# A minibinder for bacterial GDP-mannose pyrophosphatase

Target, GDP-mannose pyrophosphatase: MLQHWRTLSSRAIHENPWWTYRLDDFEIPGGVKGQYHYVHTAGSSMVVPLTDDGRIIMVNQYRYLGRRESMEFPCGSLQHGQTYLETAHQELREEAGYTARTLESVGRFNPYNGVTDEMCEVFVATGLSPTQAQPDATEEFEVVACRPAELEALISQAKVWDGMTLAAWALARETVLGRLG

Starting binder, 70 residues: MKTKRELFEESLDELIEIVEEELRRNGVPEPARAVAIAALRAMRRNRGSPRRVQSLLVTILALINAAQRR

In silico complex, binder last:
């Protein structure tokens, strides 16, 4: 069992409407003190859309740094005043072109816990209805569908390589597989 | 009234000055400081989005945190 650190002070070094650069002074057990520089955000939402016939909707896009296509779940940062749930609905519609009757939270993860406190909340979306997507003018997406077994095979072959997508699937897979059973 | 873009660019101008001082104060070596600041200034010139600047800042802050442990 690890002891928690004590926050001695916390201040915004720089802030804007999108995120905050914060600096905390802390003390660990035994009295050693330090400083932690990090980015504070309101969070992000990520959606695993499941169709009535048991397929998972993903978005496929080209990622220049990987020099290859990347199959990913819809995801976006919370905008001013939005909840995780509102953001999840918005990103599903805008990126994948669906509305959902139900979004079930299946947990949260931190995308980079060494330098941000951001939590990404993951939802499984069911009762999907097609709608008109609103992709950013500079983005090109393909909306693709795969069965859970196909997704699992792609993961085991290292063909799904987006870390946030892998984390979201880790949180969602039991729920998704349970709904198919 | 300022646009969202104008607000962000002012924020980025302020951020660059703050980050330059924090890199120096925390003992980050000059070559690494110069690269980090050049990257932020390039974001400013190229009208980088708030999300792209956030991603760069995360990397720079990891450098600052690592420099403190030495």

The site is a set of target strands bearing His14, Trp19, Tyr21, His37 and Val39, flanked by loops bearing Trp18, Tyr112, Val115 and Glu118. The binder meets it with helices 1 and 3 and the loop after helix 3.

All structures and effects here are computed, and none is confirmed by experiment. Each candidate is made from and compared with the incumbent, the best design so far. Its mutations carry forward only if it becomes the incumbent.

## 1. E22Y+P50V

The model suggests that E22Y+P50V leaves affinity far lower than before. In the incumbent, binder Glu22 rests against target Tyr21, while binder Pro50 lies on target Trp18 and makes a backbone hydrogen bond to Trp19. The candidate cannot be placed reliably, so its contacts are unknown. Losing proline's rigid ring or adding a bulky tyrosine could be responsible.

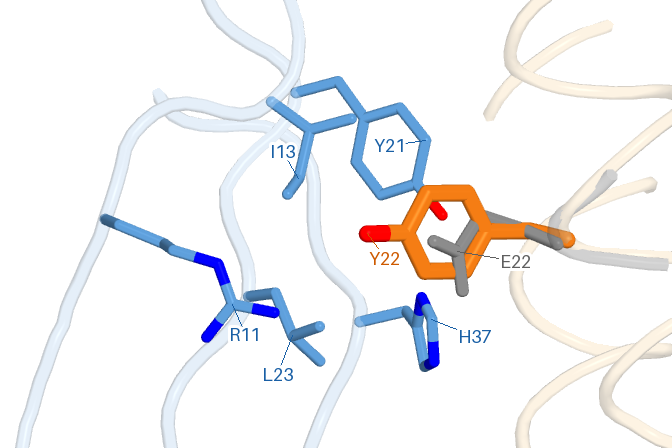
E22Y near target Tyr21 and His37, with the old side chain gray, the new one orange and target residues blue. In every panel, a dashed line is a polar contact in that particular model; the text goes by what most predictions agree on, which may be fewer bonds.

## 2. R51I+L61W

The binder is altered by R51I+L61W. Its predicted grip is greatly loosened, and no dependable pose emerges. Binder Arg51 forms a salt bridge with target Glu118 and a hydrogen bond to Ser77, neither of which isoleucine can supply. Binder Leu61 sits among target Tyr21, His37 and Tyr38, where tryptophan may be too large.

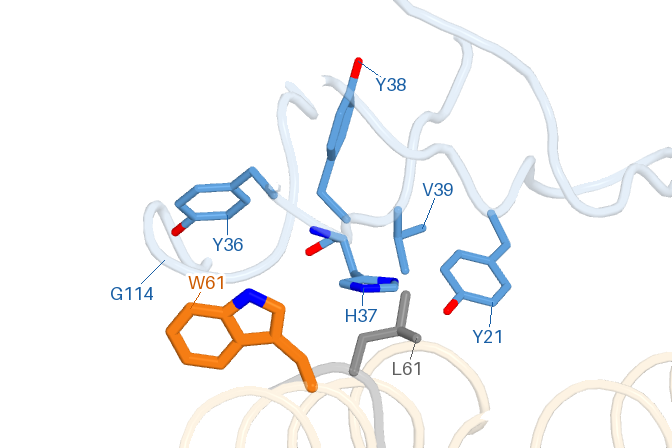
L61W among target Tyr21, His37, Tyr38 and Val39.

## 3. K4P+Q68A

The K4P+Q68A variant is predicted to bind about as well as the incumbent. Binder Pro4 settles against target Trp18, which lysine only grazed. Binder Ala68 gives up glutamine's contact with target Gln35 and hydrogen bond to His37. Elsewhere, binder Ser11 loses side-chain hydrogen bonds while other helix 1 residues gain contacts, so gains and losses may cancel.

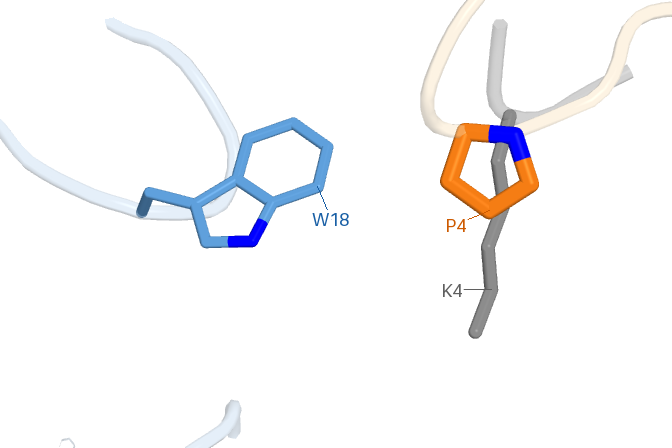
K4P beside target Trp18.

## 4. F8W+L57K

The model suggests that F8W+L57K sharply lowers affinity, leaving the binding mode uncertain. In the incumbent, binder Phe8 covers target Trp18 and Trp19, and binder Leu57 lies against target Trp19 and Val39. Lysine would bring a charge into this nonpolar patch, a plausible cost, although the larger ring at binder position 8 may contribute.

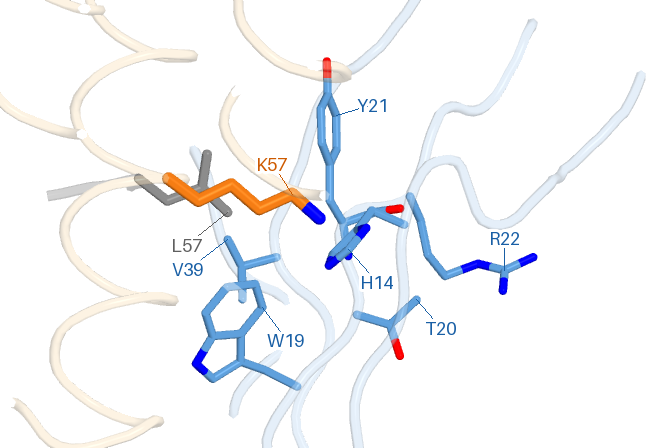
L57K, overlaid on the earlier design's pose, near target Trp19, Tyr21 and Val39.

## 5. K4P+Q54M

The binder is altered by K4P+Q54M. Its modelled grip tightens, and this candidate becomes the incumbent. Binder Met54 keeps glutamine's contacts with target Trp19 and Val39 and also reaches Thr41, while binder Pro4 only brushes target Trp18. Binder Leu57 gains target Tyr21, and binder Ser11 loses some hydrogen bonding. A flexible, nonpolar methionine plausibly suits this greasy surface better than an amide, but neither mutation is tested alone.

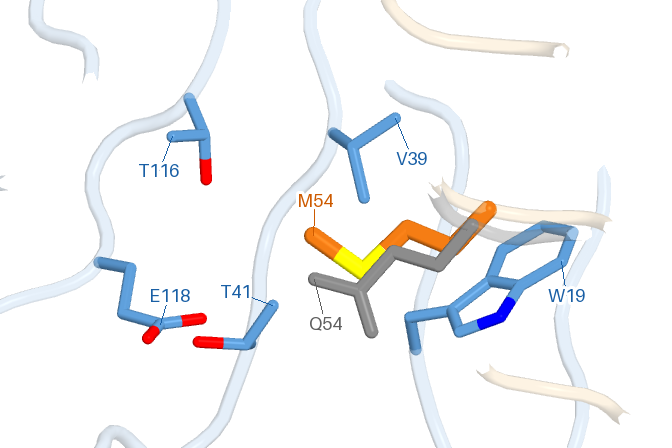
Q54M with target Trp19, Val39 and Thr41.

## 6. V19M+L57M

The V19M+L57M variant is predicted to bind much like the incumbent. Binder Met19 reaches target Tyr21, which valine scarcely met. Binder Met57 retains target Trp19 and Tyr21 but loses Val39, and binder Met54 slips off target Thr41. A nonpolar chain of roughly leucine's size thus seems acceptable at 57.

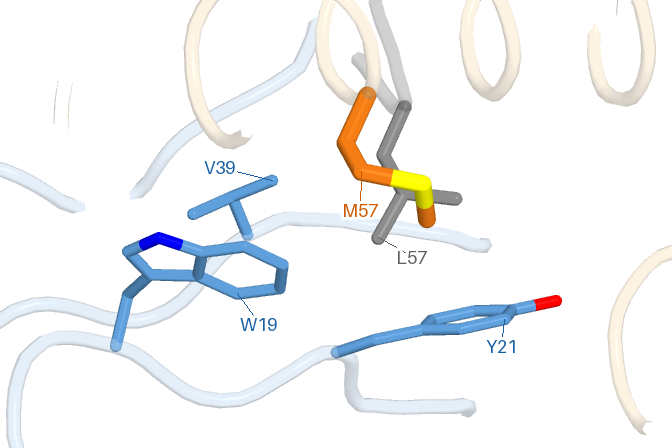
L57M with target Trp19, Tyr21 and Val39.

## 7. F8Y+V58I

The model suggests that F8Y+V58I leaves affinity about where it was. Binder Tyr8 keeps target Asn16 and Trp18 but loses Trp19. Binder Ile58 adds target Thr116 to valine's contacts with Val39, Tyr112 and Val115, while binder Met54 loses target Thr41. The target's loops appear to have room for a slightly larger aliphatic side chain.

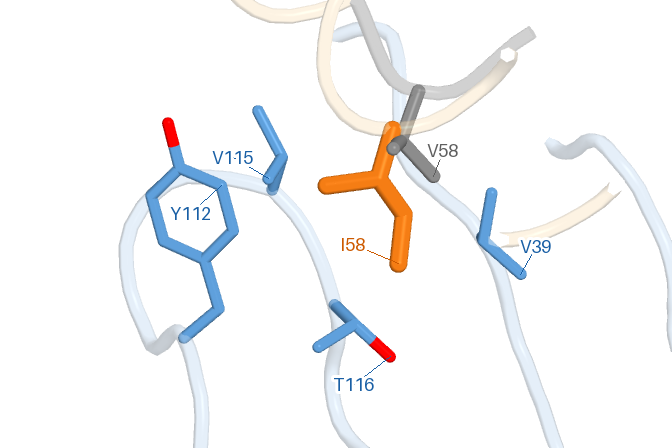
V58I against target Val39, Tyr112, Val115 and Thr116.

## 8. F8D+E14M

The binder is altered by F8D+E14M. Its grip is expected to loosen. Binder Asp8 holds none of phenylalanine's contacts with target Asn16, Trp18 and Trp19, although binder Leu7 picks up the first two. Binder Met14 loses glutamate's marginal contact with target His14. A short, charged aspartate covers tryptophan poorly, which may explain the decline.

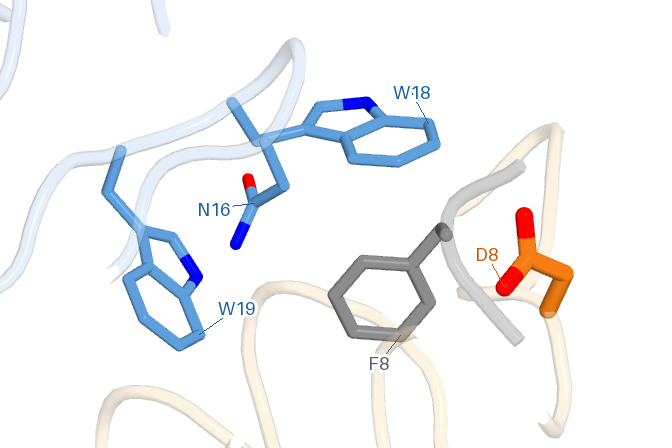
F8D near target Asn16, Trp18 and Trp19.

## 9. L15F+L57R

The L15F+L57R variant is predicted to be a far weaker binder than the incumbent and has no trustworthy pose. In the incumbent, binder Leu15 touches target His14, and binder Leu57 lies among target Trp19, Tyr21 and Val39. As with lysine, a charge at 57 probably suits these neighbours badly, though phenylalanine at 15 could also crowd the interface.

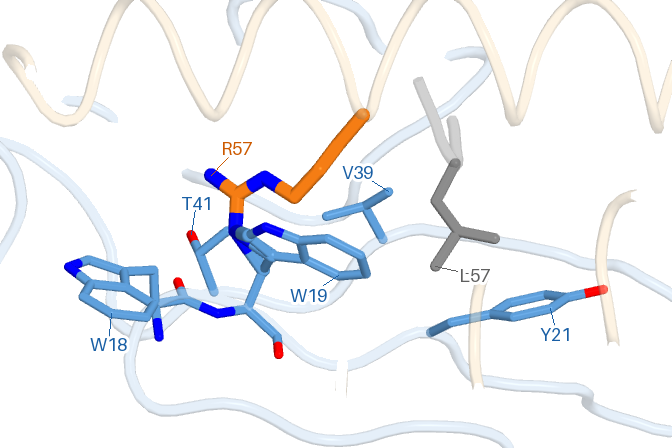
L57R near target Trp19, Tyr21 and Val39.

## 10. F8V+L57F

The model suggests that F8V+L57F leaves affinity much lower, with no reliable placement. Valine shortens the binder side chain that covers target Trp18 and Trp19. Phenylalanine keeps binder position 57 nonpolar, but its rigid ring may not fit among target Trp19, Tyr21 and Val39 as leucine and methionine do. The two effects cannot be separated.

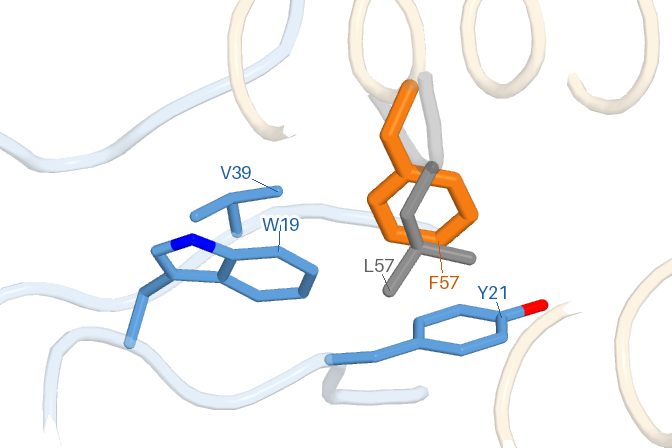
L57F near target Trp19, Tyr21 and Val39.

## 11. I18V+Q68Y

The binder is altered by I18V+Q68Y. Its computed grip is loosened. Binder Val18 still touches target Ile13, with one carbon fewer. Binder Tyr68 abandons target Gln35 and the hydrogen bond to His37. Alanine loses the same contacts in candidate 3 without a net penalty, so that loss may not be the whole explanation.

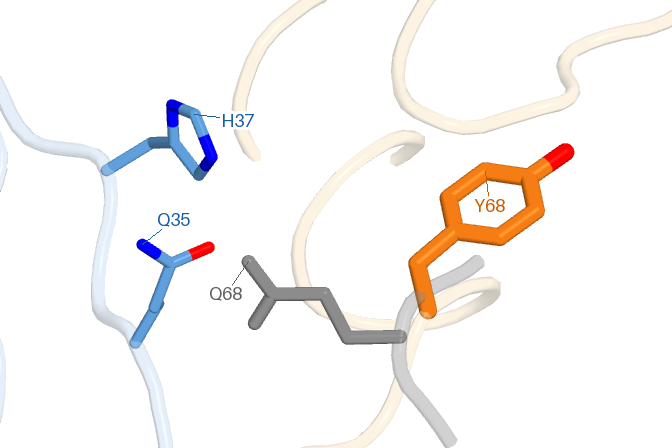
Q68Y near target Gln35 and His37.

## 12. E14S+E22H

The E14S+E22H variant is predicted to be about level with the incumbent. Binder Ser14 skims target His14 as glutamate did, and binder His22 preserves the contact with target His37. Removing both negative charges changes little, which suggests that these positions accept other polar residues.

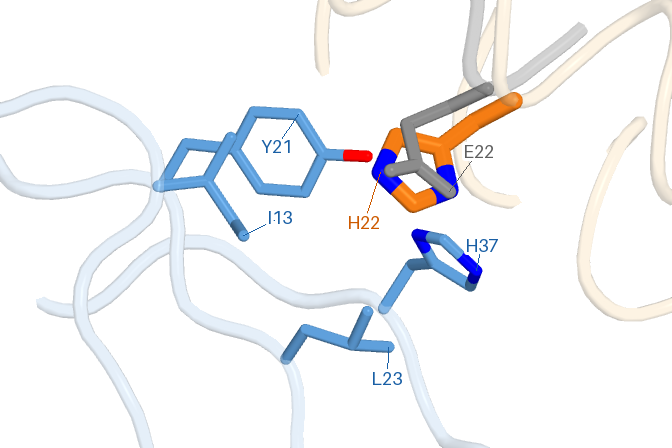
E22H near target Tyr21 and His37.

## 13. F8Y+Q68R

The model suggests that F8Y+Q68R leaves affinity lower than before. Binder Tyr8 again keeps target Asn16 and Trp18 while losing Trp19. Binder Arg68 trades glutamine's hydrogen bond to target His37 for one to Gln35, and binder Arg51 gains one to target Ser77. F8Y is tolerated in candidate 7, which points toward arginine as the cost, unless V58I was compensating there.

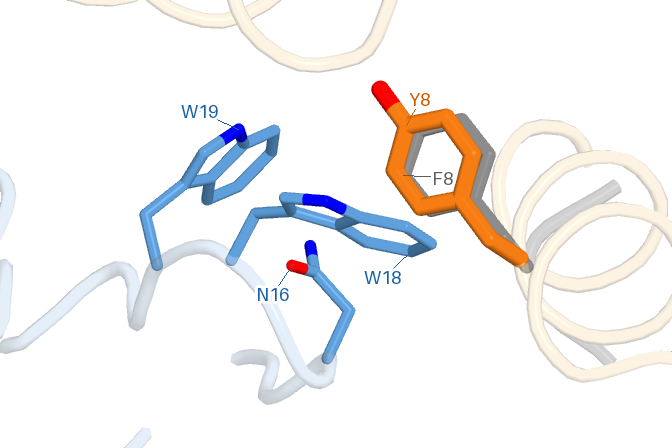
F8Y with target Asn16, Trp18 and Trp19.

## 14. F8L+V58L

The binder is altered by F8L+V58L. Its predicted grip tightens, making this candidate the incumbent. Binder Leu8 retains only target Trp18, but binder Leu7 joins it there and binder Ser11 regains its hydrogen bond to target Asn16. Binder Leu58 keeps valine's partners, target Val39, Tyr112 and Val115. Leucine may fill that space better and favors helix more than valine does, but the gain belongs to the pair.

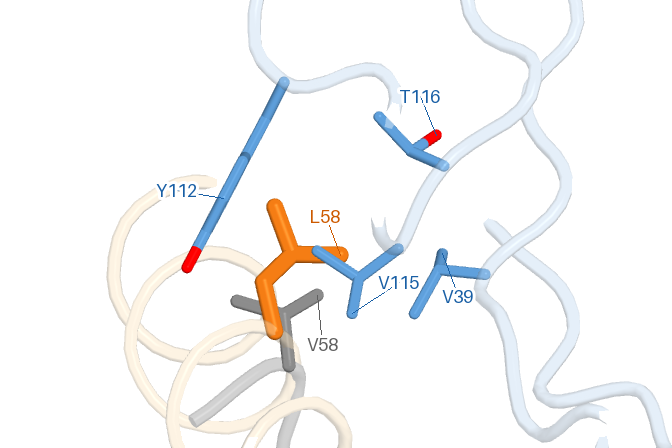
V58L against target Val39, Tyr112 and Val115.

## 15. R51L+I64L

The R51L+I64L variant is predicted to bind far more weakly than the incumbent, and its position on the target is unresolved. Leucine at binder position 51 cannot keep the salt bridge to target Glu118. The change at binder position 64, which touches target His37, is conservative. Together with candidate 2, this suggests that the arginine matters, although it is never replaced alone.

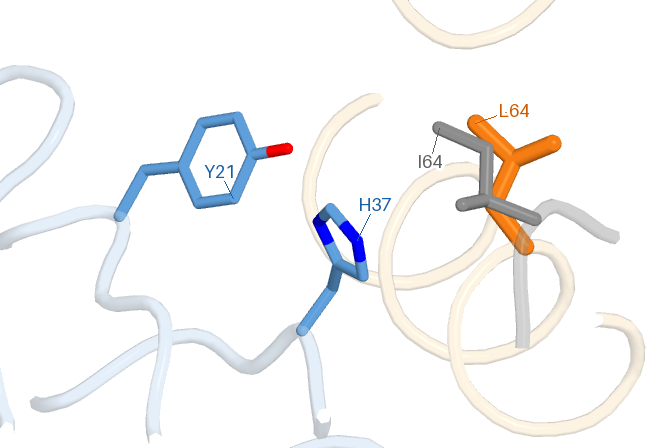
I64L, overlaid on the earlier design's pose, near target Tyr21 and His37.

## 16. E22D+P50N

The model suggests that E22D+P50N greatly reduces affinity, and it finds no convincing pose. Binder Glu22 now makes only faint contact with target Tyr21 and His37, whereas binder Pro50 still lies on target Trp18 and hydrogen-bonds to Trp19 through the backbone. Since histidine is tolerated at 22, the lost proline is the likelier cause, here and in candidate 1.

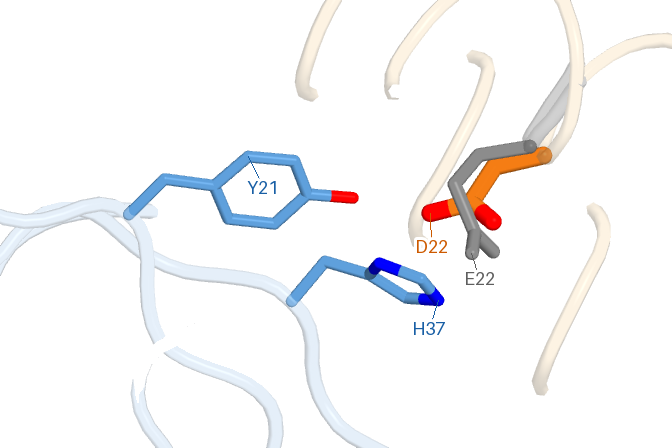
E22D, overlaid on the earlier design's pose, near target Tyr21 and His37.

## 17. L12I+V35A

The binder is altered by L12I+V35A. Its grip is predicted to tighten, and the candidate becomes the incumbent. Neither binder position 12, in helix 1, nor 35, in helix 2, consistently touches the target before or after. Binder Glu14 gains a hydrogen bond to target His14, and binder Leu57 regains target Tyr21. A shift in how the helices fit together could be responsible, but direct contacts do not explain the result.

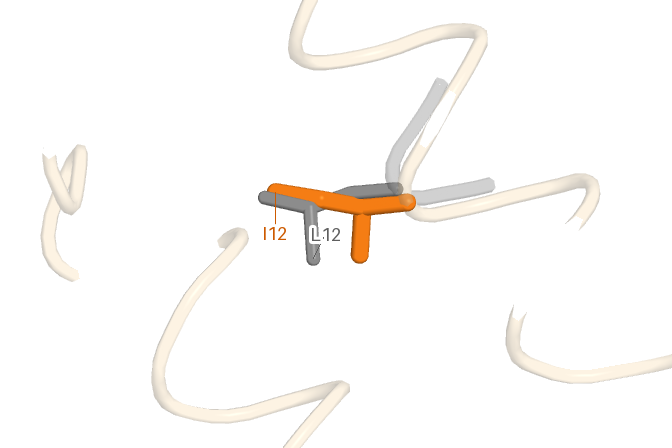
L12I, with no target residue close enough to be drawn.

## What the target wants

The best design is candidate 17, which carries K4P+F8L+L12I+V35A+Q54M+V58L. It is predicted, with a confidently modelled interface, to bind far better than the starting design.

Final binder: MKTPRELLEESIDELIEIVEEELRRNGVPEPARAAAIAALRAMRRNRGSPRRVMSLLLTILALINAAQRR

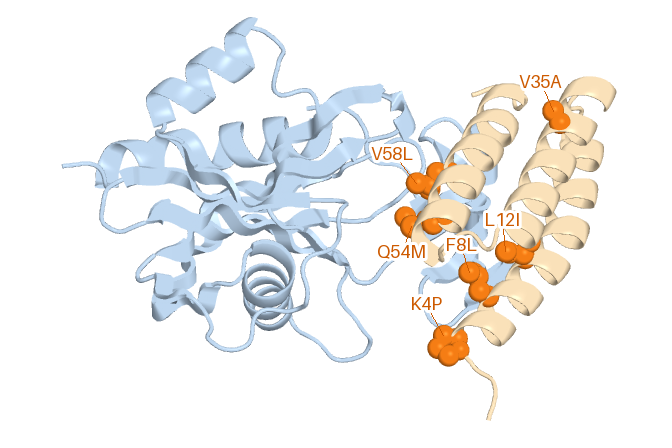
The final complex, with the target pale blue, the binder pale orange and side chains that differ from the start as orange spheres.

The predictions favor a nonpolar face on binder helix 3, with Met54, Leu57, Leu58 and Leu61 covering target Trp19, Tyr21, Val39, Tyr112 and Val115. Binder Pro50 against target Trp18 and binder Arg51 paired with target Glu118 appear worth keeping. At the helix's far end, binder Ile64, Asn65 and Gln68 gather around target His37, the last two with hydrogen bonds.

On helix 1, the favored design sets binder Leu7 and Leu8 against target Trp18, with binder Leu15 and Ile18 beside target His14. Polar binder Ser11 and Glu14 hydrogen-bond to target His14, and Ser11 also to Asn16, though serine is tolerated at binder position 14.

In the binder, the predictions argue against charge or a rigid ring at 57, aspartate at 8, tyrosine or arginine at 68, and replacing Pro50 or Arg51. Every candidate carries two mutations, so these preferences for individual positions remain inferences.